A phenylalanine on a helix of insulin-like growth factor 1, from Rhinopithecus roxellana, formed the centre of the site addressed by this 81-residue minibinder. Leucines and a valine lay beside it, with charged side chains around the rim.

Target sequence: GPETLCGAELVDALQFVCGDRGFYFNKPTGYGSSSRRAPQTGIVDECCFRSCDLRRLEMYCAPLKPAKSA

Starting binder: LSAAELRRMIERADREIQSAFDAGDKEAAYELILEYFRAYMRARKAHEAAHAHGHGHSPEYERLLREFYRILKEALRRLRQ

Here is the predicted structure of the unmutated complex.
Amino acid sequence: GPETLCGAELVDALQFVCGDRGFYFNKPTGYGSSSRRAPQTGIVDECCFRSCDLRRLEMYCAPLKPAKSA
Amino acid sequence: LSAAELRRMIERADREIQSAFDAGDKEAAYELILEYFRAYMRARKAHEAAHAHGHGHSPEYERLLREFYRILKEALRRLRQ
Repeated sequence: GPETLCGAELVDALQFVCGDRGFYFNKPTGYGSSSRRAPQTGIVDECCFRSCDLRRLEMYCAPLKPAKSA
Repeated sequence: LSAAELRRMIERADREIQSAFDAGDKEAAYELILEYFRAYMRARKAHEAAHAHGHGHSPEYERLLREFYRILKEALRRLRQ
């Protein structure tokens, strides 16, 4: 059956999926941080506490270029 | 896991993933890649444990692990194109 991915294994899977782009554990919520404490479930909650799939992991890949903080 | 068993697992992964691509079944390919990546991590962990306890070293096994990772990475790359 489906297994969870936690800790180092989860990091390895994210590196495998995301490659040189890198990844984050919680999705940035640029507009939600001020209006809602909405469920900002991270990849740990999704994959470590539930079953994982590649599409879920892919959602946590960072964009090719860094955030525009210039 | 023995090197022979790892080699057979790699060959099976390659065949099943190729079959999914041939059928145009991207969802099956996604599932297969992750499932075999988990198997890759288990084989890698077992190898590291054997190495730490003495004489479980195997250049052939390490080569197979790299080949396994490379095959899975290539499959993922193809899936995105």

All structures and outcomes here were computed rather than measured, with binding predicted from a model's score for the interface.

At the start, I33 and F37 on the binder's helix 2 surrounded target F16 together with Y69, L72, K73 and L76 on helix 3. Each round applied a set of swaps to the parent, meaning the best design up to that point.

## Round 1: L34F/I71V/K73R

Binder L34 lay against target D53 and L54, while K73 touched target F16 and hydrogen-bonded to its backbone. I71, on helix 3, had no lasting contact. With L34F/I71V/K73R, predicted binding was essentially unchanged, and the parent stayed.

The larger F34 also reached target P2, L5, C52 and L57, while V71 remained uninvolved. However, R73 lacked the backbone bond, and binder K45 lost its salt bridge to target E9, so gains and losses may have cancelled.

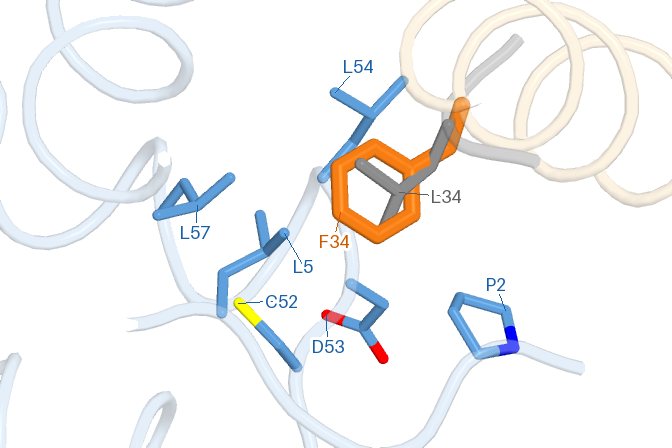
L34F is shown with the old side chain in gray, the new one in orange, and target residues including L5, C52 and L54 in blue. In every panel, a dashed line is a polar contact in that particular model; the text goes by what most predictions agree on, which may be fewer bonds.

## Round 2: Y30R/L34F/F37A

Y30R/L34F/F37A altered helix 2, where Y30 had rested on target L54 and R55, L34 on D53 and L54, and F37 on D12, A13 and F16. The variant ranked level with the parent and was not kept.

R30 retained the tyrosine's partners despite the like charge of target R55. F34 again spread over more surface, but A37 reached only target F16. Added packing at one position possibly offset its loss at another.

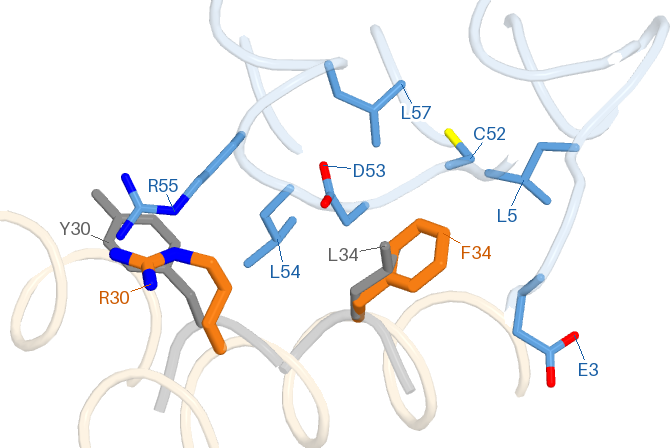
L34F and Y30R appear beside target L5, L54, R55 and L57.

## Round 3: F37G/K73R

F37G/K73R removed the ring lying over target D12, A13 and F16 and replaced the lysine bonded to the F16 backbone. Predicted affinity was lower.

G37 only grazed target F16, and although R73 bonded to the backbones of target F16 and V17, the binder shifted and its E27 lost a salt bridge to target R55. Glycine leaves a gap and tends to destabilize helices, either of which could have contributed.

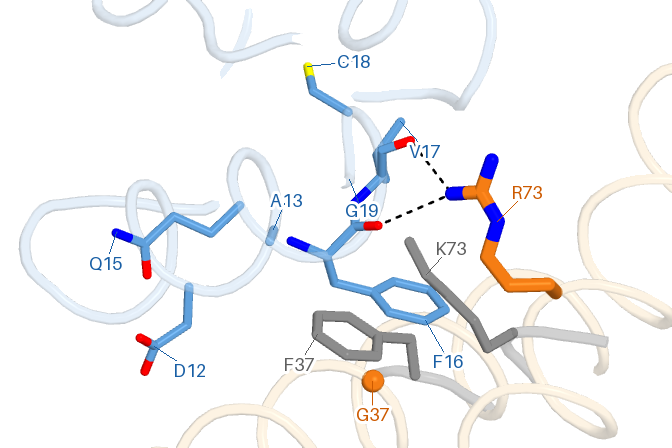
K73R and F37G are drawn with target D12, A13, F16 and V17.

## Round 4: Y30L/Y69S

Y30L/Y69S replaced two binder tyrosines, the first lying on target L54 and R55 and the second on target F16. The design ranked far lower than the parent.

The model could not place the binder reliably, leaving no new contacts to interpret. Serine may have been too small and polar to cover F16, but the two swaps were not tested apart.

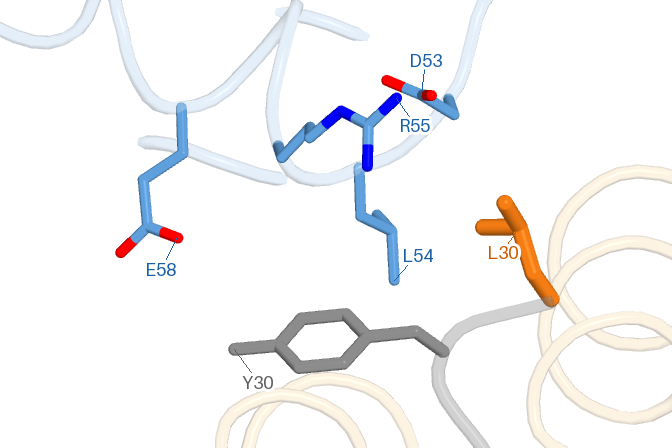
Y30L is shown near target D53, L54, R55 and E58.

## Round 5: R38Y/R80N

Binder R38, on helix 2, touched target E3 and L5. R80, on helix 3, bonded to the backbone of target V17 and formed a salt bridge with E58. R38Y/R80N was predicted to impair binding.

Y38 met target G1, P2, L5 and L54 and made backbone hydrogen bonds to P2 and C52. The short, neutral N80 held nothing steadily, and binder Y30 and I33 left target L54. These losses apparently outweighed the tyrosine's gains.

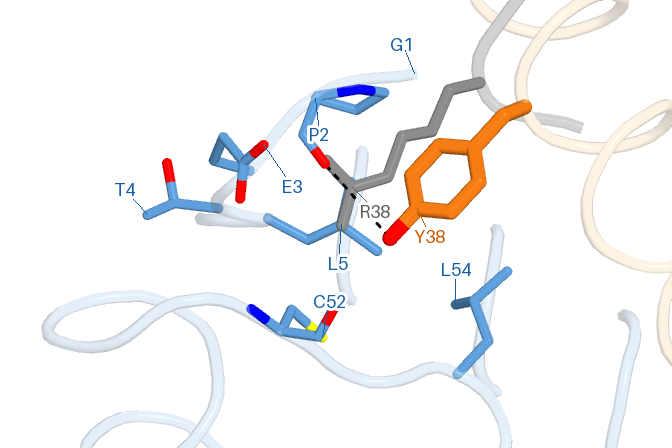
R38Y appears with target G1, P2, L5, C52 and L54.

## Round 6: Y30W/K73I

Y30W/K73I enlarged the ring beside target L54 and R55 and removed the amine bonded to the backbone of target F16. Predicted binding was greatly reduced.

No dependable arrangement of the complex emerged. An isoleucine side chain cannot donate the lysine's hydrogen bond, and tryptophan might have crowded its neighbours, but both explanations remained conjecture.

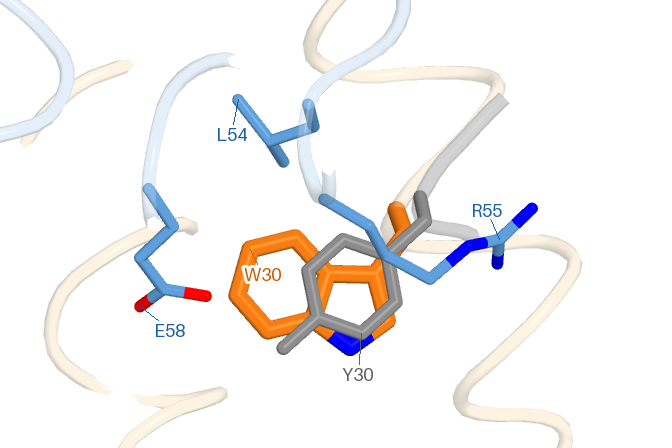
Y30W is drawn beside target L54, R55 and E58.

## Round 7: E27Y/R38N/K73T

E27Y/R38N/K73T neutralized three binder charges. E27, on helix 2, had paired with target R55, R38 had touched E3 and L5, and K73 had bonded to F16. The result was far inferior by the score.

Y27 and T73 still touched their partners, but without the salt bridge or hydrogen bond, and N38 reached only target E3. Simple contact was probably a poor substitute for those polar links.

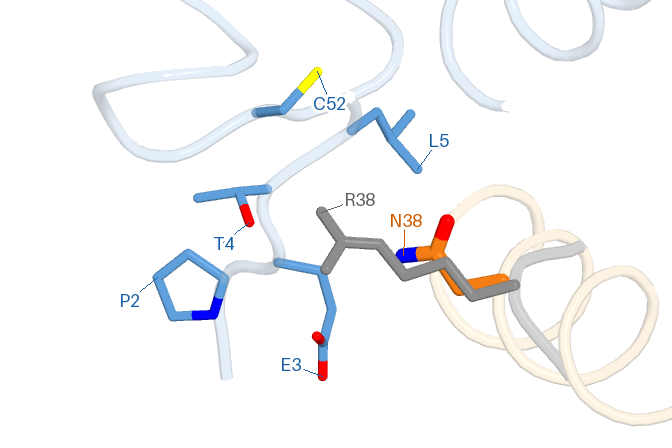
R38N is shown with target P2, E3, T4, L5 and C52.

## Round 8: I33T/R80V

Binder I33 spanned target F16 and L54, while R80 held target V17 and E58. After I33T/R80V, predicted affinity was much lower.

The binder's placement became too uncertain to assign contacts. Plausibly, a polar threonine suited the hydrophobic centre poorly, while valine offered neither the reach nor the charge of arginine.

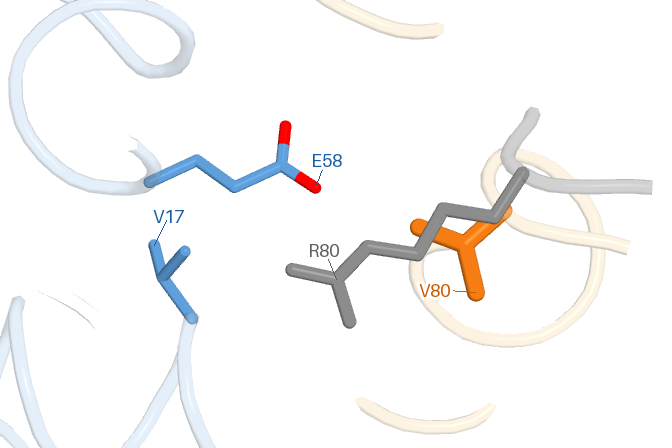
R80V appears beside target V17 and E58.

## Round 9: L34W/R42I/K73H

L34W/R42I/K73H changed the leucine on target D53 and L54, a helix 2 arginine with no stable partner, and the lysine on target F16. The ranking hardly moved, and the parent was retained.

W34 extended to target L5, A13 and L57 and bonded to the C52 backbone. H73 preserved the lysine's interactions, I42 stayed uninvolved, and binder F37 lost target D12. The contacts did not explain why the broader coverage brought no benefit.

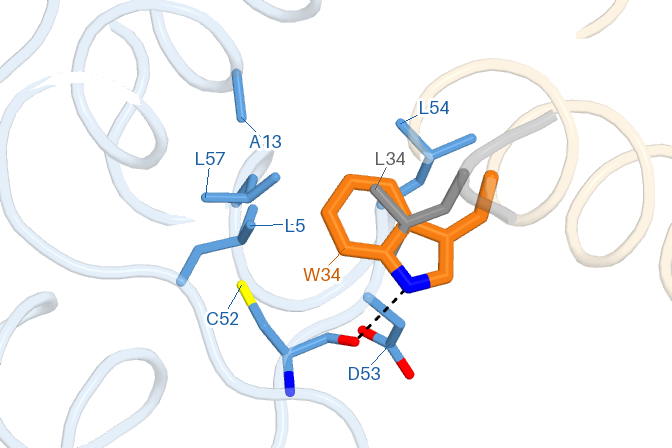
L34W is drawn among target L5, A13, C52, D53, L54 and L57.

## Round 10: L34M/L72I/R80Y

Before L34M/L72I/R80Y, binder L34 touched target D53 and L54, L72 touched F16, and R80 linked V17 and E58. The swaps reduced predicted binding.

M34 added target L5 and L57, and I72 stayed on F16. Y80 lay against target E58 without the salt bridge or the V17 bond, and binder K45 lost its bridge to target E9. As in rounds 5 and 8, losing R80 was a likely cost, though never an isolated one.

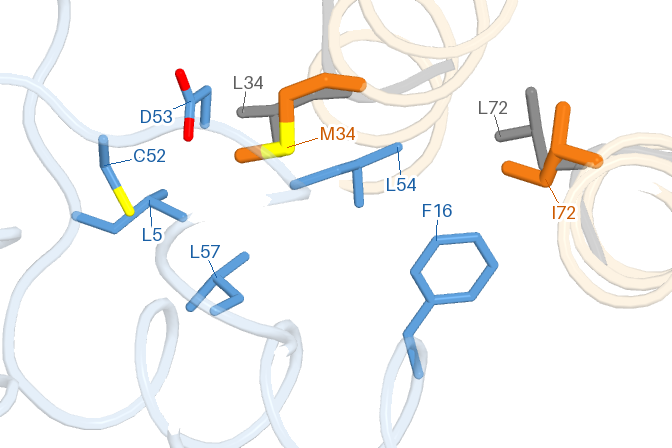
L34M and L72I are shown with target L5, F16, L54 and L57.

## Round 11: F37A/R38L/M41I

F37A/R38L/M41I altered a stretch of helix 2 in which F37 covered target D12, A13 and F16, R38 met E3 and L5, and M41 met E9. This variant ranked lower.

A37 kept only target F16, L38 kept L5, and I41 moved to D12. Binder I33 and L34 also parted from target F16 and L54, respectively. New salt bridges formed at the rim but seemingly could not compensate for the thinner central packing.

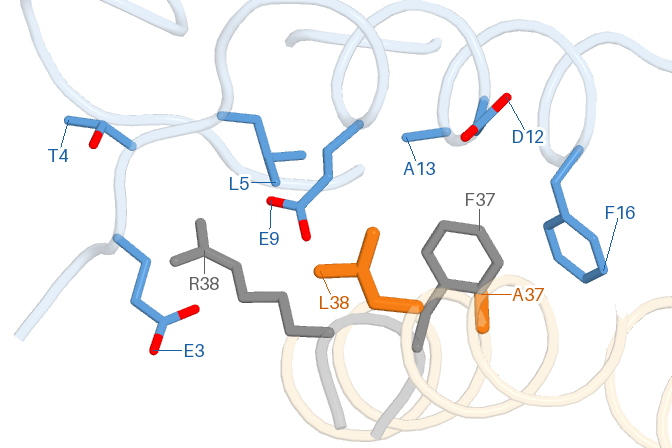
R38L and F37A appear with target E3, L5, D12, A13 and F16.

## Round 12: E27S/F37K

E27S/F37K removed the binder's acidic partner for target R55 and put lysine in place of the ring on D12, A13 and F16. The pair was predicted to impair binding severely.

The model found no trustworthy binding geometry. Burying a charge beside target A13 and F16 was probably costly despite the nearby D12, and serine could not replace the salt bridge.

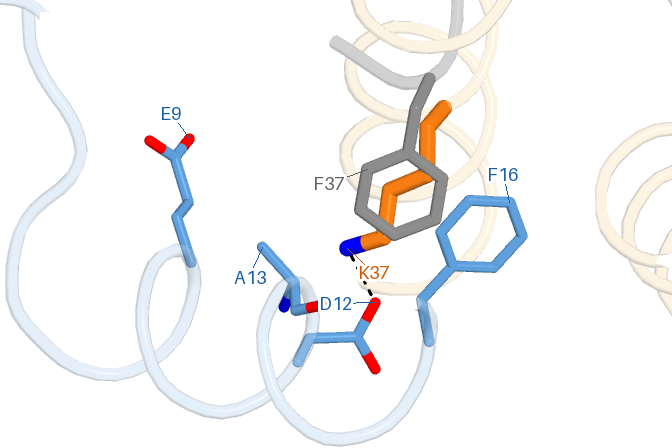
F37K is drawn near target E9, D12, A13 and F16.

## Round 13: R38L/K73R

R38L/K73R replaced the arginine on target E3 and L5 and the lysine bonded to target F16. Predicted affinity was about the same, so the starting design remained the parent.

L38 lay against target L5 and L54, and R73 kept the backbone bond. Binder E31 took over from E27 in pairing with target R55. Position 38 thus appeared not to require a positive charge.

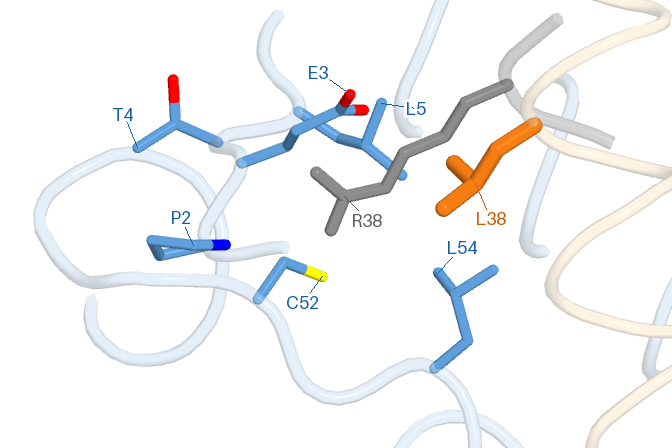
R38L is shown beside target E3, L5, C52 and L54.

## Round 14: Y30R/L34F

Y30R/L34F changed the tyrosine on target L54 and R55 and the leucine on D53 and L54. Predicted binding was improved, and this design became the parent.

R30 kept the old contacts, though close to the positive R55. F34 added target L5, C52 and L57, and binder M41 gained L5. Broader hydrophobic packing was a plausible cause, but L34F had brought no net gain in round 1, so neither swap could take sole credit. Round 2 differed from this design only by F37A, which indicated that losing that ring had erased the benefit.

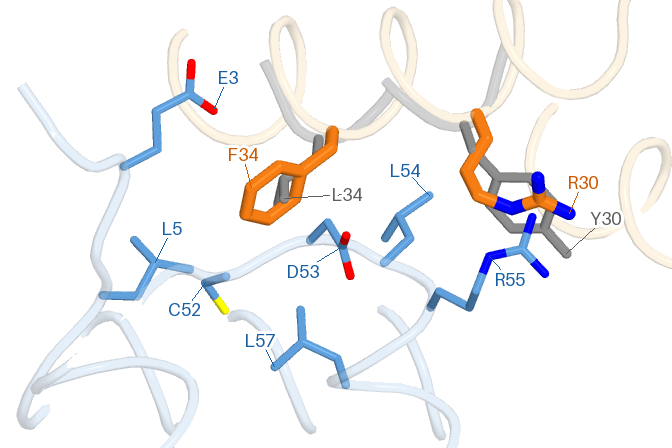
L34F and Y30R appear with target L5, C52, D53, L54, R55 and L57.

## Round 15: F21L/F37W/R38M

In the new parent, F21 on helix 1 had no persistent target contact, F37 covered target D12, A13 and F16, and R38 formed a salt bridge with target E3. F21L/F37W/R38M was superior by the score, and all three swaps were carried forward.

W37 met the same residues with a larger ring, M38 settled on target L5, and L21 remained outside the interface. Binder F34 gained target E3, and L76 gained L54. Fuller nonpolar packing probably outweighed the lost salt bridge, although the individual contributions were unresolved.

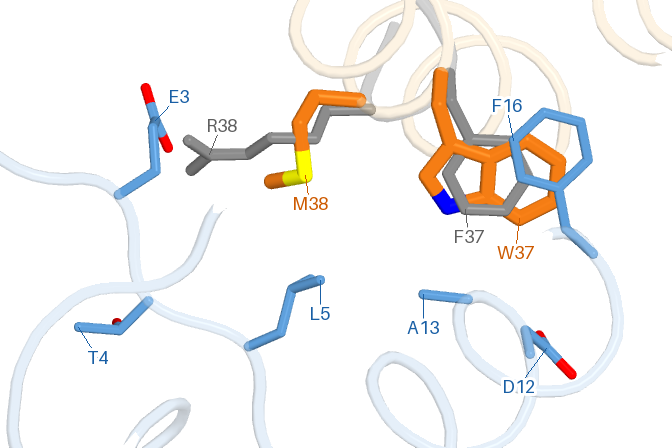
F37W and R38M are drawn with target E3, L5, D12, A13 and F16.

## Round 16: L1P/M41Q

L1P/M41Q changed the binder's first residue, in a loop with no regular target contact, and the methionine now touching target L5 and E9. The design ranked slightly higher, and both swaps were kept.

Q41 gave up L5 but stayed against target E9 and hydrogen-bonded to its backbone, while P1 found no partner. The new bond may have supplied the small gain, though an effect of the proline could not be excluded.

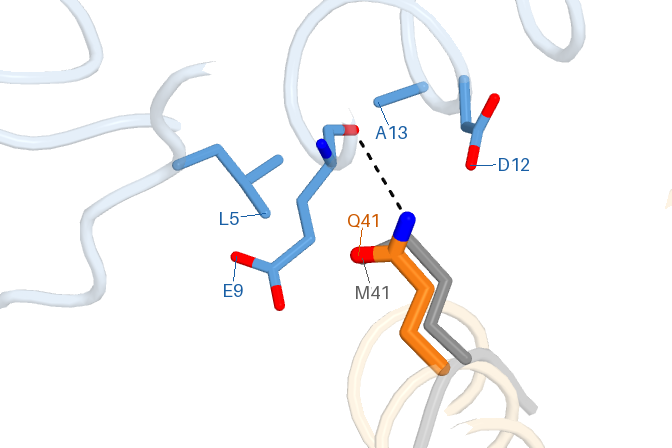
M41Q is shown beside target L5, E9, D12 and A13.

## The final design and its lessons

The best design came from round 16. It carried L1P/F21L/Y30R/L34F/F37W/R38M/M41Q and ranked far higher than the start, with a confidently predicted interface.

Final binder: PSAAELRRMIERADREIQSALDAGDKEAARELIFEYWMAYQRARKAHEAAHAHGHGHSPEYERLLREFYRILKEALRRLRQ

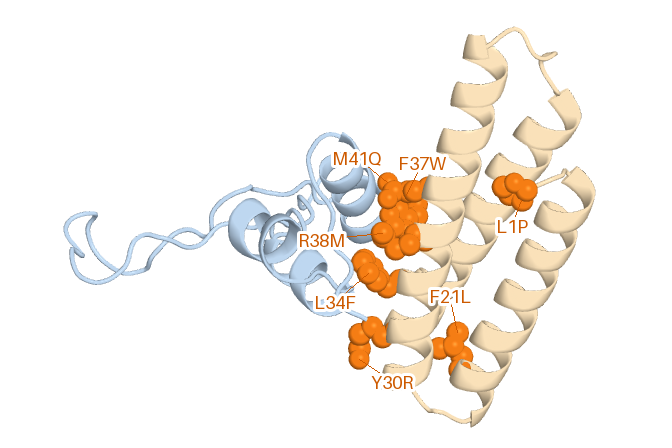
The whole final complex is shown with the target in pale blue, the binder in pale orange, and side chains that differ from the start as orange spheres.

The predictions favored a well-filled hydrophobic centre. Binder I33, Y69, L72 and L76 enclosed target F16 together with a large aromatic residue at position 37. Phenylalanine at 34 extended the packing toward target L5, C52 and L57, and methionine at 38 covered L5. Around this centre, the favored binder paired E27 with target R55, R44 with D12, K45 with E9 and R80 with E58. Its Q41, K73 and R80 donated hydrogen bonds to the target backbone, and arginine at 30 was accommodated despite the neighbouring like charge.

The predictions argued against small or charged residues at binder position 37, small polar ones at 33 or 69, short branched ones at 73, and the loss of E27 or R80. Most of these warnings came from combined swaps and were therefore tentative. Overall, the predictions favored adding nonpolar coverage while keeping both the ring against target F16 and the main polar links at the rim.